Student: What surface does this minibinder cover on its target, a peptidoglycan binding-like domain-containing protein from Bacillales incertae sedis?

Target: MIRVAAMDEEKMPIDEVLREELLRHLIRTGYLPFHYGGNPEQFYRALERFHRDQGLEALYSDRQWITLKALNVLRSLPDNIRN

Starting binder: SSMEELVRRFLRENGGAGLSPETVKALKRYGKSDDPDIHERVMKRAFREAFSKENWALAERISKVFQEYLKENDPERYRELAQ

Computed backbone of the complex, before any changes:
């Protein structure tokens, strides 16, 4: 039996494919504006804000990784495309 | 370039493909407005429609139209997005 908490807290490197998925969800949920222009610092600050807002800051230690738990939370958030 | 000019160029290049007729009408009607909040709302409406259909190429083109508008009409906000 695999413990769900242990599996979903493992860090995954943010490669190009995952970065594109994260970008879509960060825009979808309103953490990035629909006119986001590609500034990487803005992307990482949005990802940090998401973790803080969701009480996941303990899982966010480095901008180069994301946990499966955080990703699944982000996937589940309602649509909120904002300016 | 004004929002009207940028919208006209966008529609000429794309013919409104992938957007509902109602959204194309809104782009034409509200692109003529002097109110930047109306410009942003109509562009966001178009973006949301493309995004909800998972038409990522169209969503990106709409985002770039609004980025171009910001570059000329609110360069401080544009610079924040480009950094």
């Amino acid at each position: 039996m695999i413990r769900v908490a242990a599996m979903d807290e493992e860090k995954m490197p943010i490669d190009e494919v995952l970065r594109e998925e994260l970008l879509r969800h960060l825009i979808r949920t309103g953490y990035l504006p629909f006119h986001y222009g590609g500034n990487p610092e803005q992307f990482y600050r949005a990802l940090e804000r998401f973790h803080r807002d969701q009480g996941l800051e303990a899982l966010y230690s480095d901008r180069q990784w994301i946990t499966l738990k955080a990703l699944n939370v982000l996937r589940s958030l309602p649509d909120n495309i904002r300016n | 370039s004004s929002m009207e000019e940028l919208v006209r160029r966008f529609l000429r290049e794309n013919g409104g493909a992938g957007l509902s007729p109602e959204t194309v009408k809104a782009l034409k009607r509200y692109g003529k407005s002097d109110d930047p909040d109306i410009h942003e709302r109509v562009m966001k409406r178009a973006f949301r429609e493309a995004f909800s259909k998972e038409n990522w190429a169209l969503a990106e083109r709409i985002s770039k139209v609004f980025q171009e508008y910001l570059k000329e009409n609110d360069p401080e906000r544009y610079r924040e997005l480009a950094q």

Tutor: It covers the target's loop from Pro33 to Asn39, a helix bearing Arg24, Ile27 and Arg28, and the tail from Ile81 to Asn83, mainly using its own third, fourth and fifth helices. All structures and binding effects here are computed predictions, not laboratory measurements.

Student: With the starting binder as the parent sequence, what do Met43Tyr, Phe47Ile, Gln67Tyr and Leu81His do?

Tutor: This mutant is predicted to bind worse. In the parent, Met43 and Phe47 rest against the target's Phe34, while Gln67 and Leu81 meet its His35. Gln67 also hydrogen-bonds to the backbone of target Tyr36. The mutant cannot be placed reliably, so its contacts are unknown, and no single swap takes the blame.

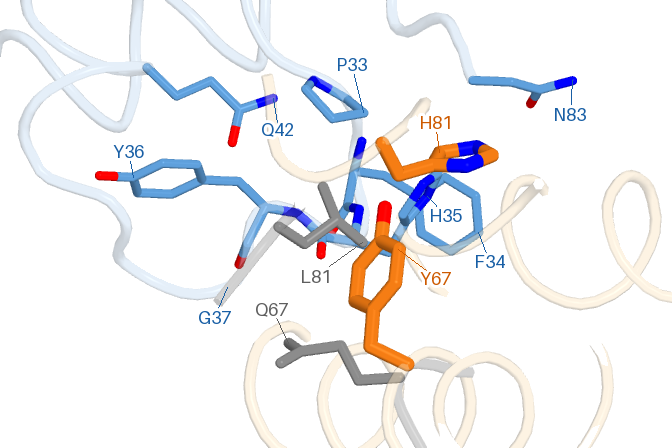
Leu81His and Gln67Tyr are overlaid on the parent's pose near target Phe34, His35 and Tyr36, with old side chains gray, new ones orange and target residues blue. Here and below, any dashes link polar atoms that lie close in one sampled model; some don't hold up in repeat predictions, and the text doesn't count them.

Student: What about Glu80Arg alone?

Tutor: It is predicted to be tolerated, ranking about the same, so the parent stays. Position 80 loses its backbone hydrogen bond to target Asn39, but binder Ala82 picks one up, perhaps compensating. Binder Phe51 also loses contact with target Ile81.

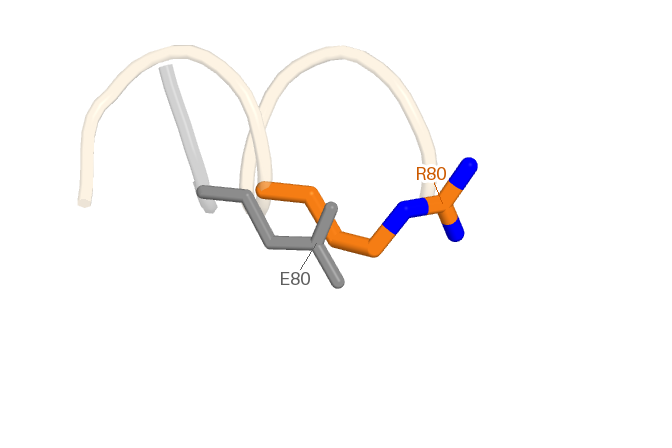
Glu80Arg is shown with no target residue near enough to draw.

Student: And Met43Phe, Phe47Leu and Trp56Tyr?

Tutor: Predicted affinity falls. The parent's Phe47 spans target Ile27, Phe34 and Ile81, with Met43 beside it, and its Trp56 lies against target Arg24. Leucine may underfill that hydrophobic patch, or a ring at 43 may crowd it, but there is no dependable pose to check.

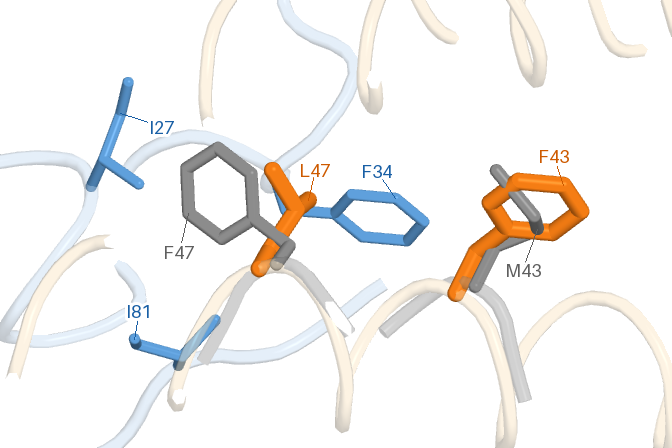
Phe47Leu and Met43Phe are overlaid on the parent's pose beside target Ile27, Phe34 and Ile81.

Student: How do Glu40Leu, Trp56Asp, Gln67His and Glu80Asn fare?

Tutor: They make a poorer predicted binder, with an uncertain placement. Leucine cannot reproduce a side-chain hydrogen bond from Glu40 to target Asn83, aspartate lacks the broad face that Trp56 offers target Arg24, and histidine may miss the backbone of target Tyr36. Any of these could matter.

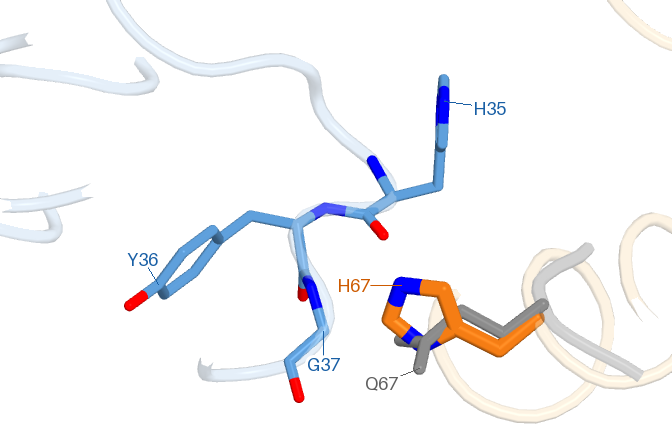
Gln67His is overlaid on the parent's pose near target His35, Tyr36 and Gly37.

Student: What does Phe66His do?

Tutor: It is predicted to be damaging. Phe66, on the binder's fourth helix, nestles against target Phe34 and His35. With histidine, no trustworthy complex emerges, suggesting that a smaller, more polar ring suits this spot poorly.

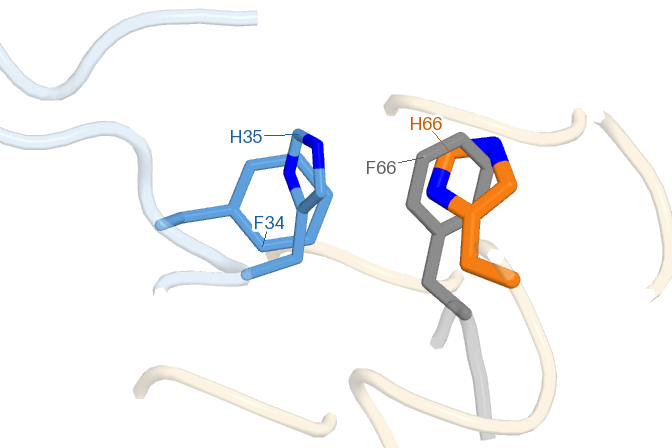
Phe66His is shown with target Phe34 and His35.

Student: What happens with Arg77Glu?

Tutor: This mutant is predicted to bind far better and becomes the parent sequence. Both side chains hydrogen-bond from the fifth helix to target His35. Elsewhere, binder Lys44 gains a hydrogen bond to the backbone of target Arg82, and binder Ala82 settles against target Gly37. A carboxylate may be the better partner for histidine, which can donate a hydrogen bond and sometimes carries positive charge.

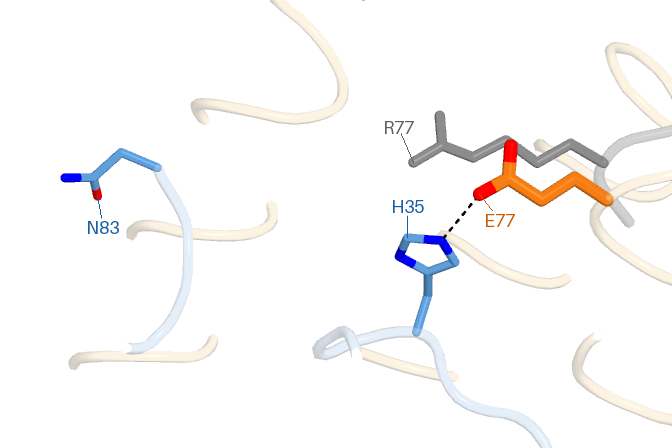
Arg77Glu is shown with target His35 and Asn83.

Student: On that parent, what about Ser2Thr with Glu80Arg?

Tutor: Predicted affinity rises, and both swaps are kept. Position 80 retains its backbone bond to target Asn39 and adds a hydrogen bond to target Gln42, though binder Ala82 loosens from target Gly37. Position 2 has no lasting contact either way. Since Glu80Arg was neutral earlier, any benefit may depend on binder Glu77, and Ser2Thr could also contribute.

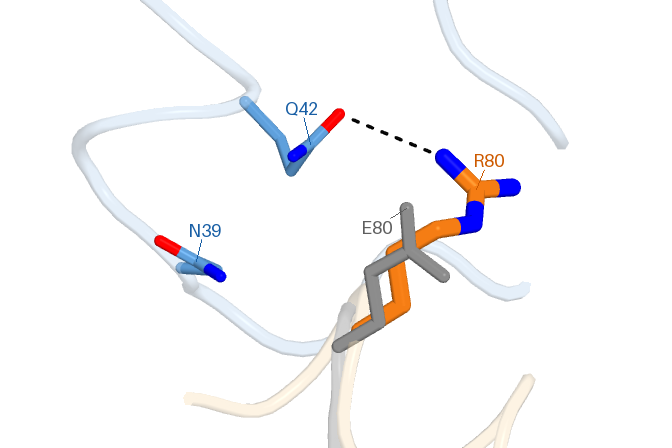
Glu80Arg appears beside target Asn39 and Gln42.

Student: And His39Pro, Met43Ala and Glu77Arg?

Tutor: The mutant ranks far worse and has no reliable pose. It undoes the favorable glutamate at target His35 and shortens a side chain touching target Phe34. Binder His39 has no steady partner on the target, but proline could distort the third helix.

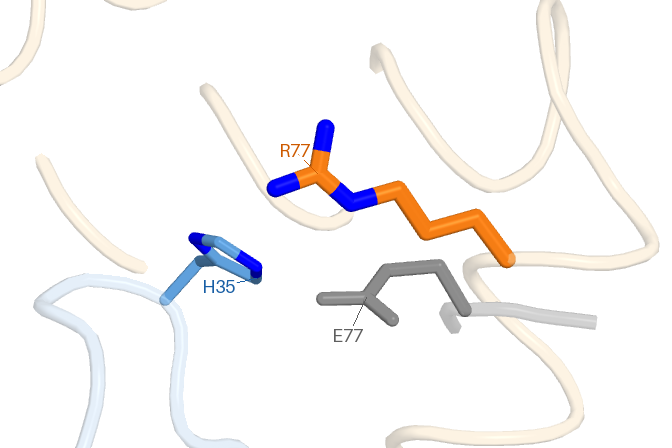
Glu77Arg is overlaid on the parent's pose beside target His35.

Student: What comes of Lys44Ser, Phe66Ile and Ala82Asp?

Tutor: Predicted affinity falls sharply, and the binder sits differently. Lys44 lies along target Phe34, Ile81 and Arg82, whereas serine holds none of them. Isoleucine at 66 loses target Phe34 and only grazes His35, and aspartate at 82 loses alanine's faint contact with the target loop. Lost packing around target Phe34 is a plausible cause.

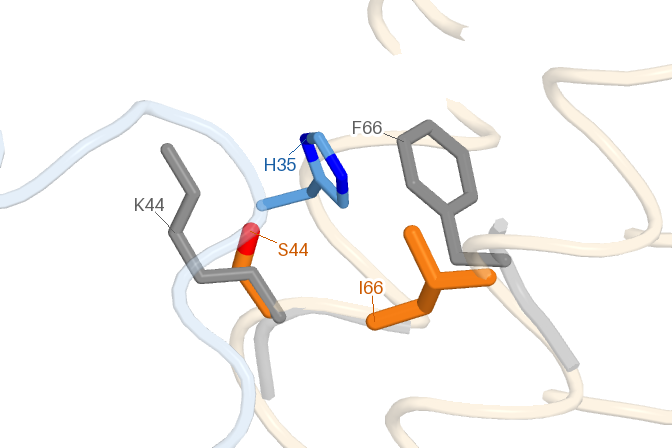
Lys44Ser and Phe66Ile appear near target His35, with the old binder overlaid on the new pose.

Student: What about Met43Ala by itself?

Tutor: Predicted affinity is essentially unchanged, and the parent stays. Alanine still touches target Phe34, so methionine's length seems unnecessary. That points toward the other swaps in the proline-containing mutant.

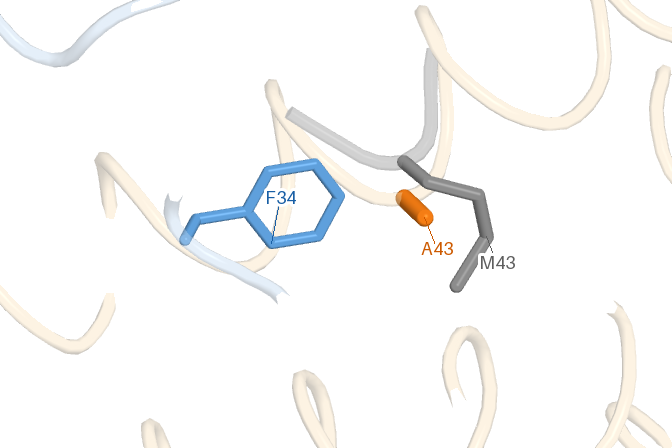
Met43Ala is shown against target Phe34.

Student: And Met43Ala together with Val42Ile and Arg48Ala?

Tutor: The combination is predicted to be advantageous, and all three enter the parent sequence. Binder Arg48 sits near target Arg82, so alanine, which just brushes target Ile81, may relieve repulsion between positive charges. Binder Ala43 keeps target Phe34, binder Ala82 regains target Gly37, and position 42 makes no stable contact. Neither new swap is seen alone, so the credit is uncertain.

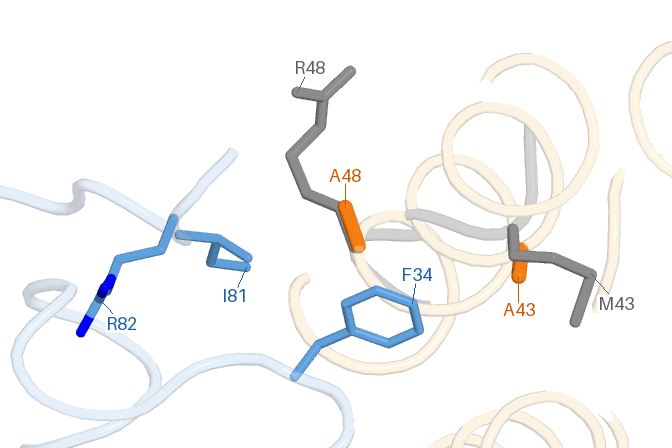
Arg48Ala and Met43Ala appear with target Phe34, Ile81 and Arg82.

Student: How do Phe47Tyr, Phe51Val and Leu81Ile do?

Tutor: They give a far poorer predicted binder. Tyrosine keeps the partners of Phe47 but brings a hydroxyl to a hydrophobic patch. Valine loses target Arg24, which forms a salt bridge with binder Glu60, itself now near the like-charged target Glu20. Isoleucine keeps the backbone bonds but loses target Pro33, Tyr36 and Gln42. Each change could contribute.

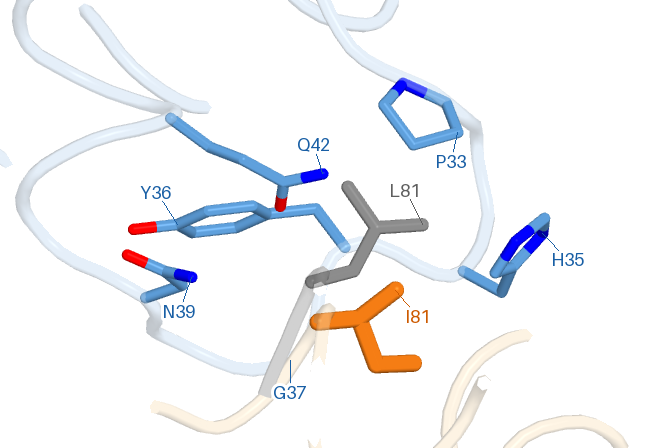
Leu81Ile is shown among target Pro33, His35, Tyr36, Gly37, Asn39 and Gln42.

Student: What does Phe66Trp do?

Tutor: It is predicted to bind far worse, with no convincing pose. Tryptophan may be too bulky for the place phenylalanine fills against target Phe34 and His35. Taken with histidine and isoleucine, this suggests a need for a nonpolar ring of phenylalanine's size.

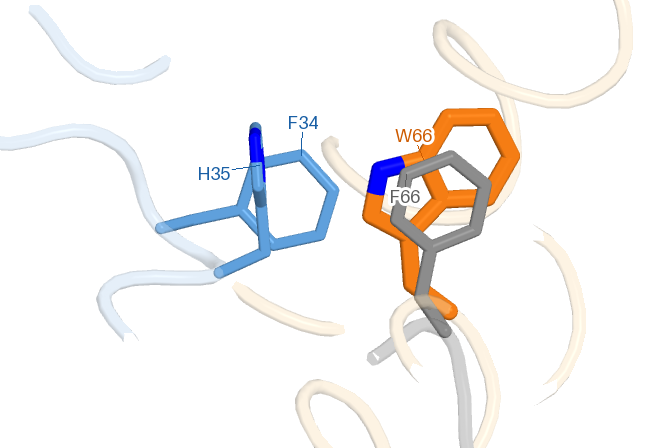
Phe66Trp appears beside target Phe34 and His35.

Student: What about Glu40Leu, Phe47Val, Phe51Glu and Leu70Ser?

Tutor: This mutant ranks far worse, and its placement is unresolved. The parent's Glu40 only skims the target, but its Phe47 and Phe51 bridge the target's helix and Ile81, and its Leu70 leans on target His35. Smaller or charged replacements probably strip away much of that packing.

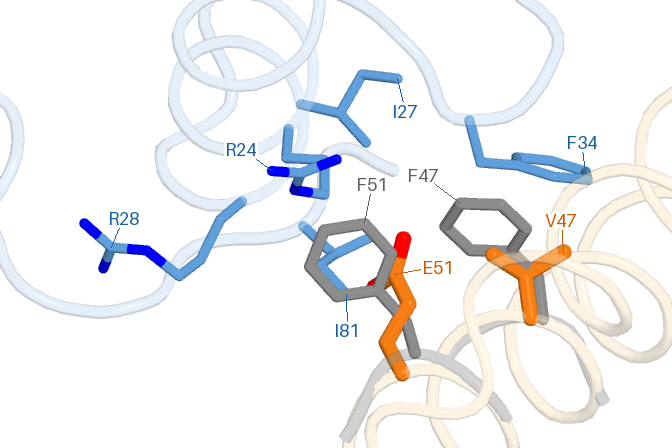
Phe51Glu and Phe47Val are overlaid on the parent's pose near target Arg24, Ile27, Arg28, Phe34 and Ile81.

Student: And Glu40Gln, Phe47Ser and Ala82Leu?

Tutor: They are predicted to be severely damaging. Serine is unlikely to cover target Ile27, Phe34 and Ile81 as phenylalanine does, and leucine may crowd target Gly37 where alanine fits. Without a credible pose, both remain inferences.

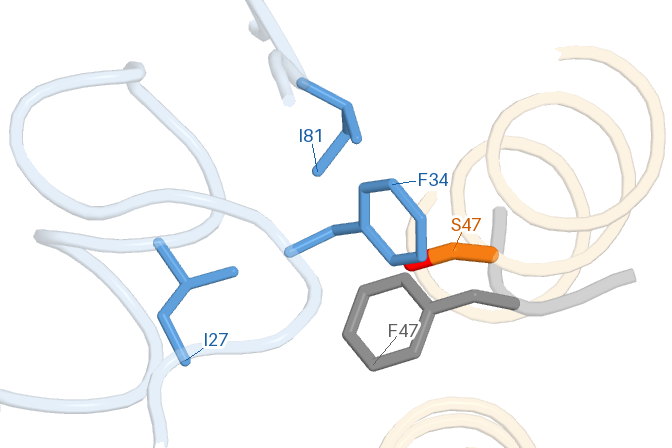
Phe47Ser is shown with target Ile27, Phe34 and Ile81.

Student: What happens with Gly16Glu, Gly31Ser, Trp56Phe and Leu81Gln?

Tutor: The mutant is predicted to bind better, and all four swaps carry forward. Phenylalanine preserves the contact with target Arg24. Glutamine keeps target Pro33 and Tyr36 and the backbone bonds to target Gly37, Gly38 and Asn39, but gives up target His35 and Gln42. These contacts do not explain the gain. Positions 16 and 31 have no steady target contact, though replacing flexible glycines might stabilize the binder.

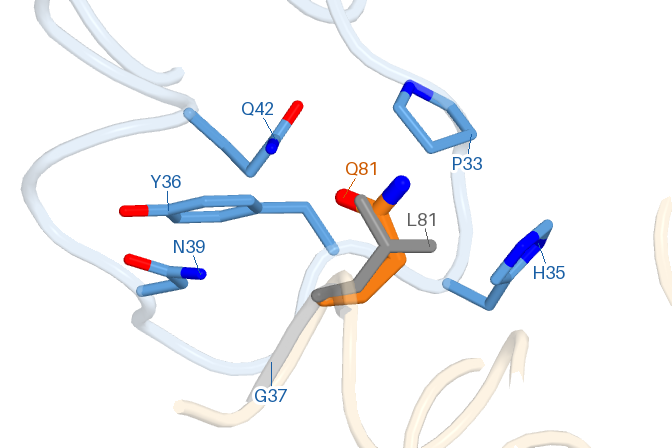
Leu81Gln appears among target Pro33, His35, Tyr36, Gly37, Asn39 and Gln42.

Student: What does Gln67Asn do?

Tutor: Predicted affinity falls steeply, and the pose becomes uncertain. Binder Gln67 lies against target His35 while hydrogen-bonding to the backbone of target Tyr36. Asparagine has the same amide on a chain one carbon shorter, so it probably cannot reach.

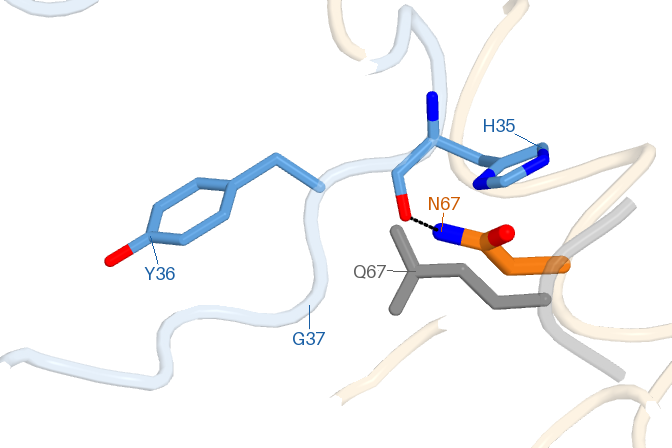
Gln67Asn is shown with target His35, Tyr36 and Gly37.

Student: Which design ranks best overall?

Tutor: The one carrying Ser2Thr, Gly16Glu, Gly31Ser, Val42Ile, Met43Ala, Arg48Ala, Trp56Phe, Arg77Glu, Glu80Arg and Leu81Gln. It is predicted to bind far better than the start, with a confidently modelled interface.

Its sequence: STMEELVRRFLRENGEAGLSPETVKALKRYSKSDDPDIHERIAKRAFAEAFSKENFALAERISKVFQEYLKENDPEEYRRQAQ

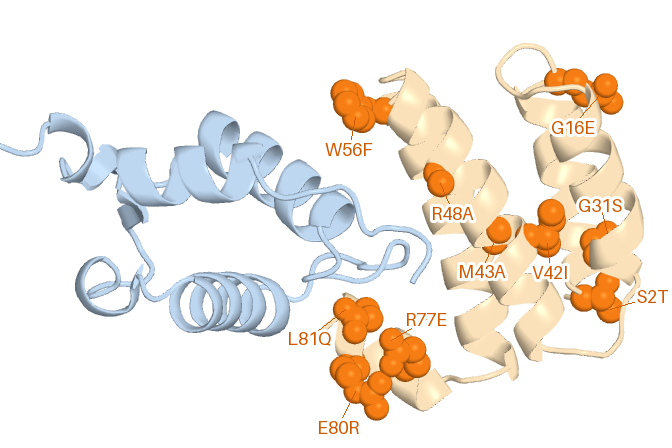
The whole final complex shows the target in pale blue and the binder in pale orange, with side chains that differ from the start as orange spheres.

Student: So what does this target want from a binder?

Tutor: The predictions favor a close fit around the target's Phe34 and His35. Single swaps give the clearest evidence: glutamate over arginine at binder position 77, phenylalanine over histidine or tryptophan at 66, and glutamine over asparagine at 67.

They also favor keeping the binder's Lys44, Phe47, Phe51 and Leu70 for packing, although these change only in combinations. Binder position 56 accepts phenylalanine or tryptophan against target Arg24, and alanine suffices at 43. The end of the binder's fifth helix holds the target's Gly37 to Asn39 through backbone hydrogen bonds, with leucine or glutamine at 81 covering target Pro33 and Tyr36.

The predictions argue against shrinking the central aromatic side chains or making them polar and, more tentatively, against positive charge at binder position 48, beside the target's Arg82.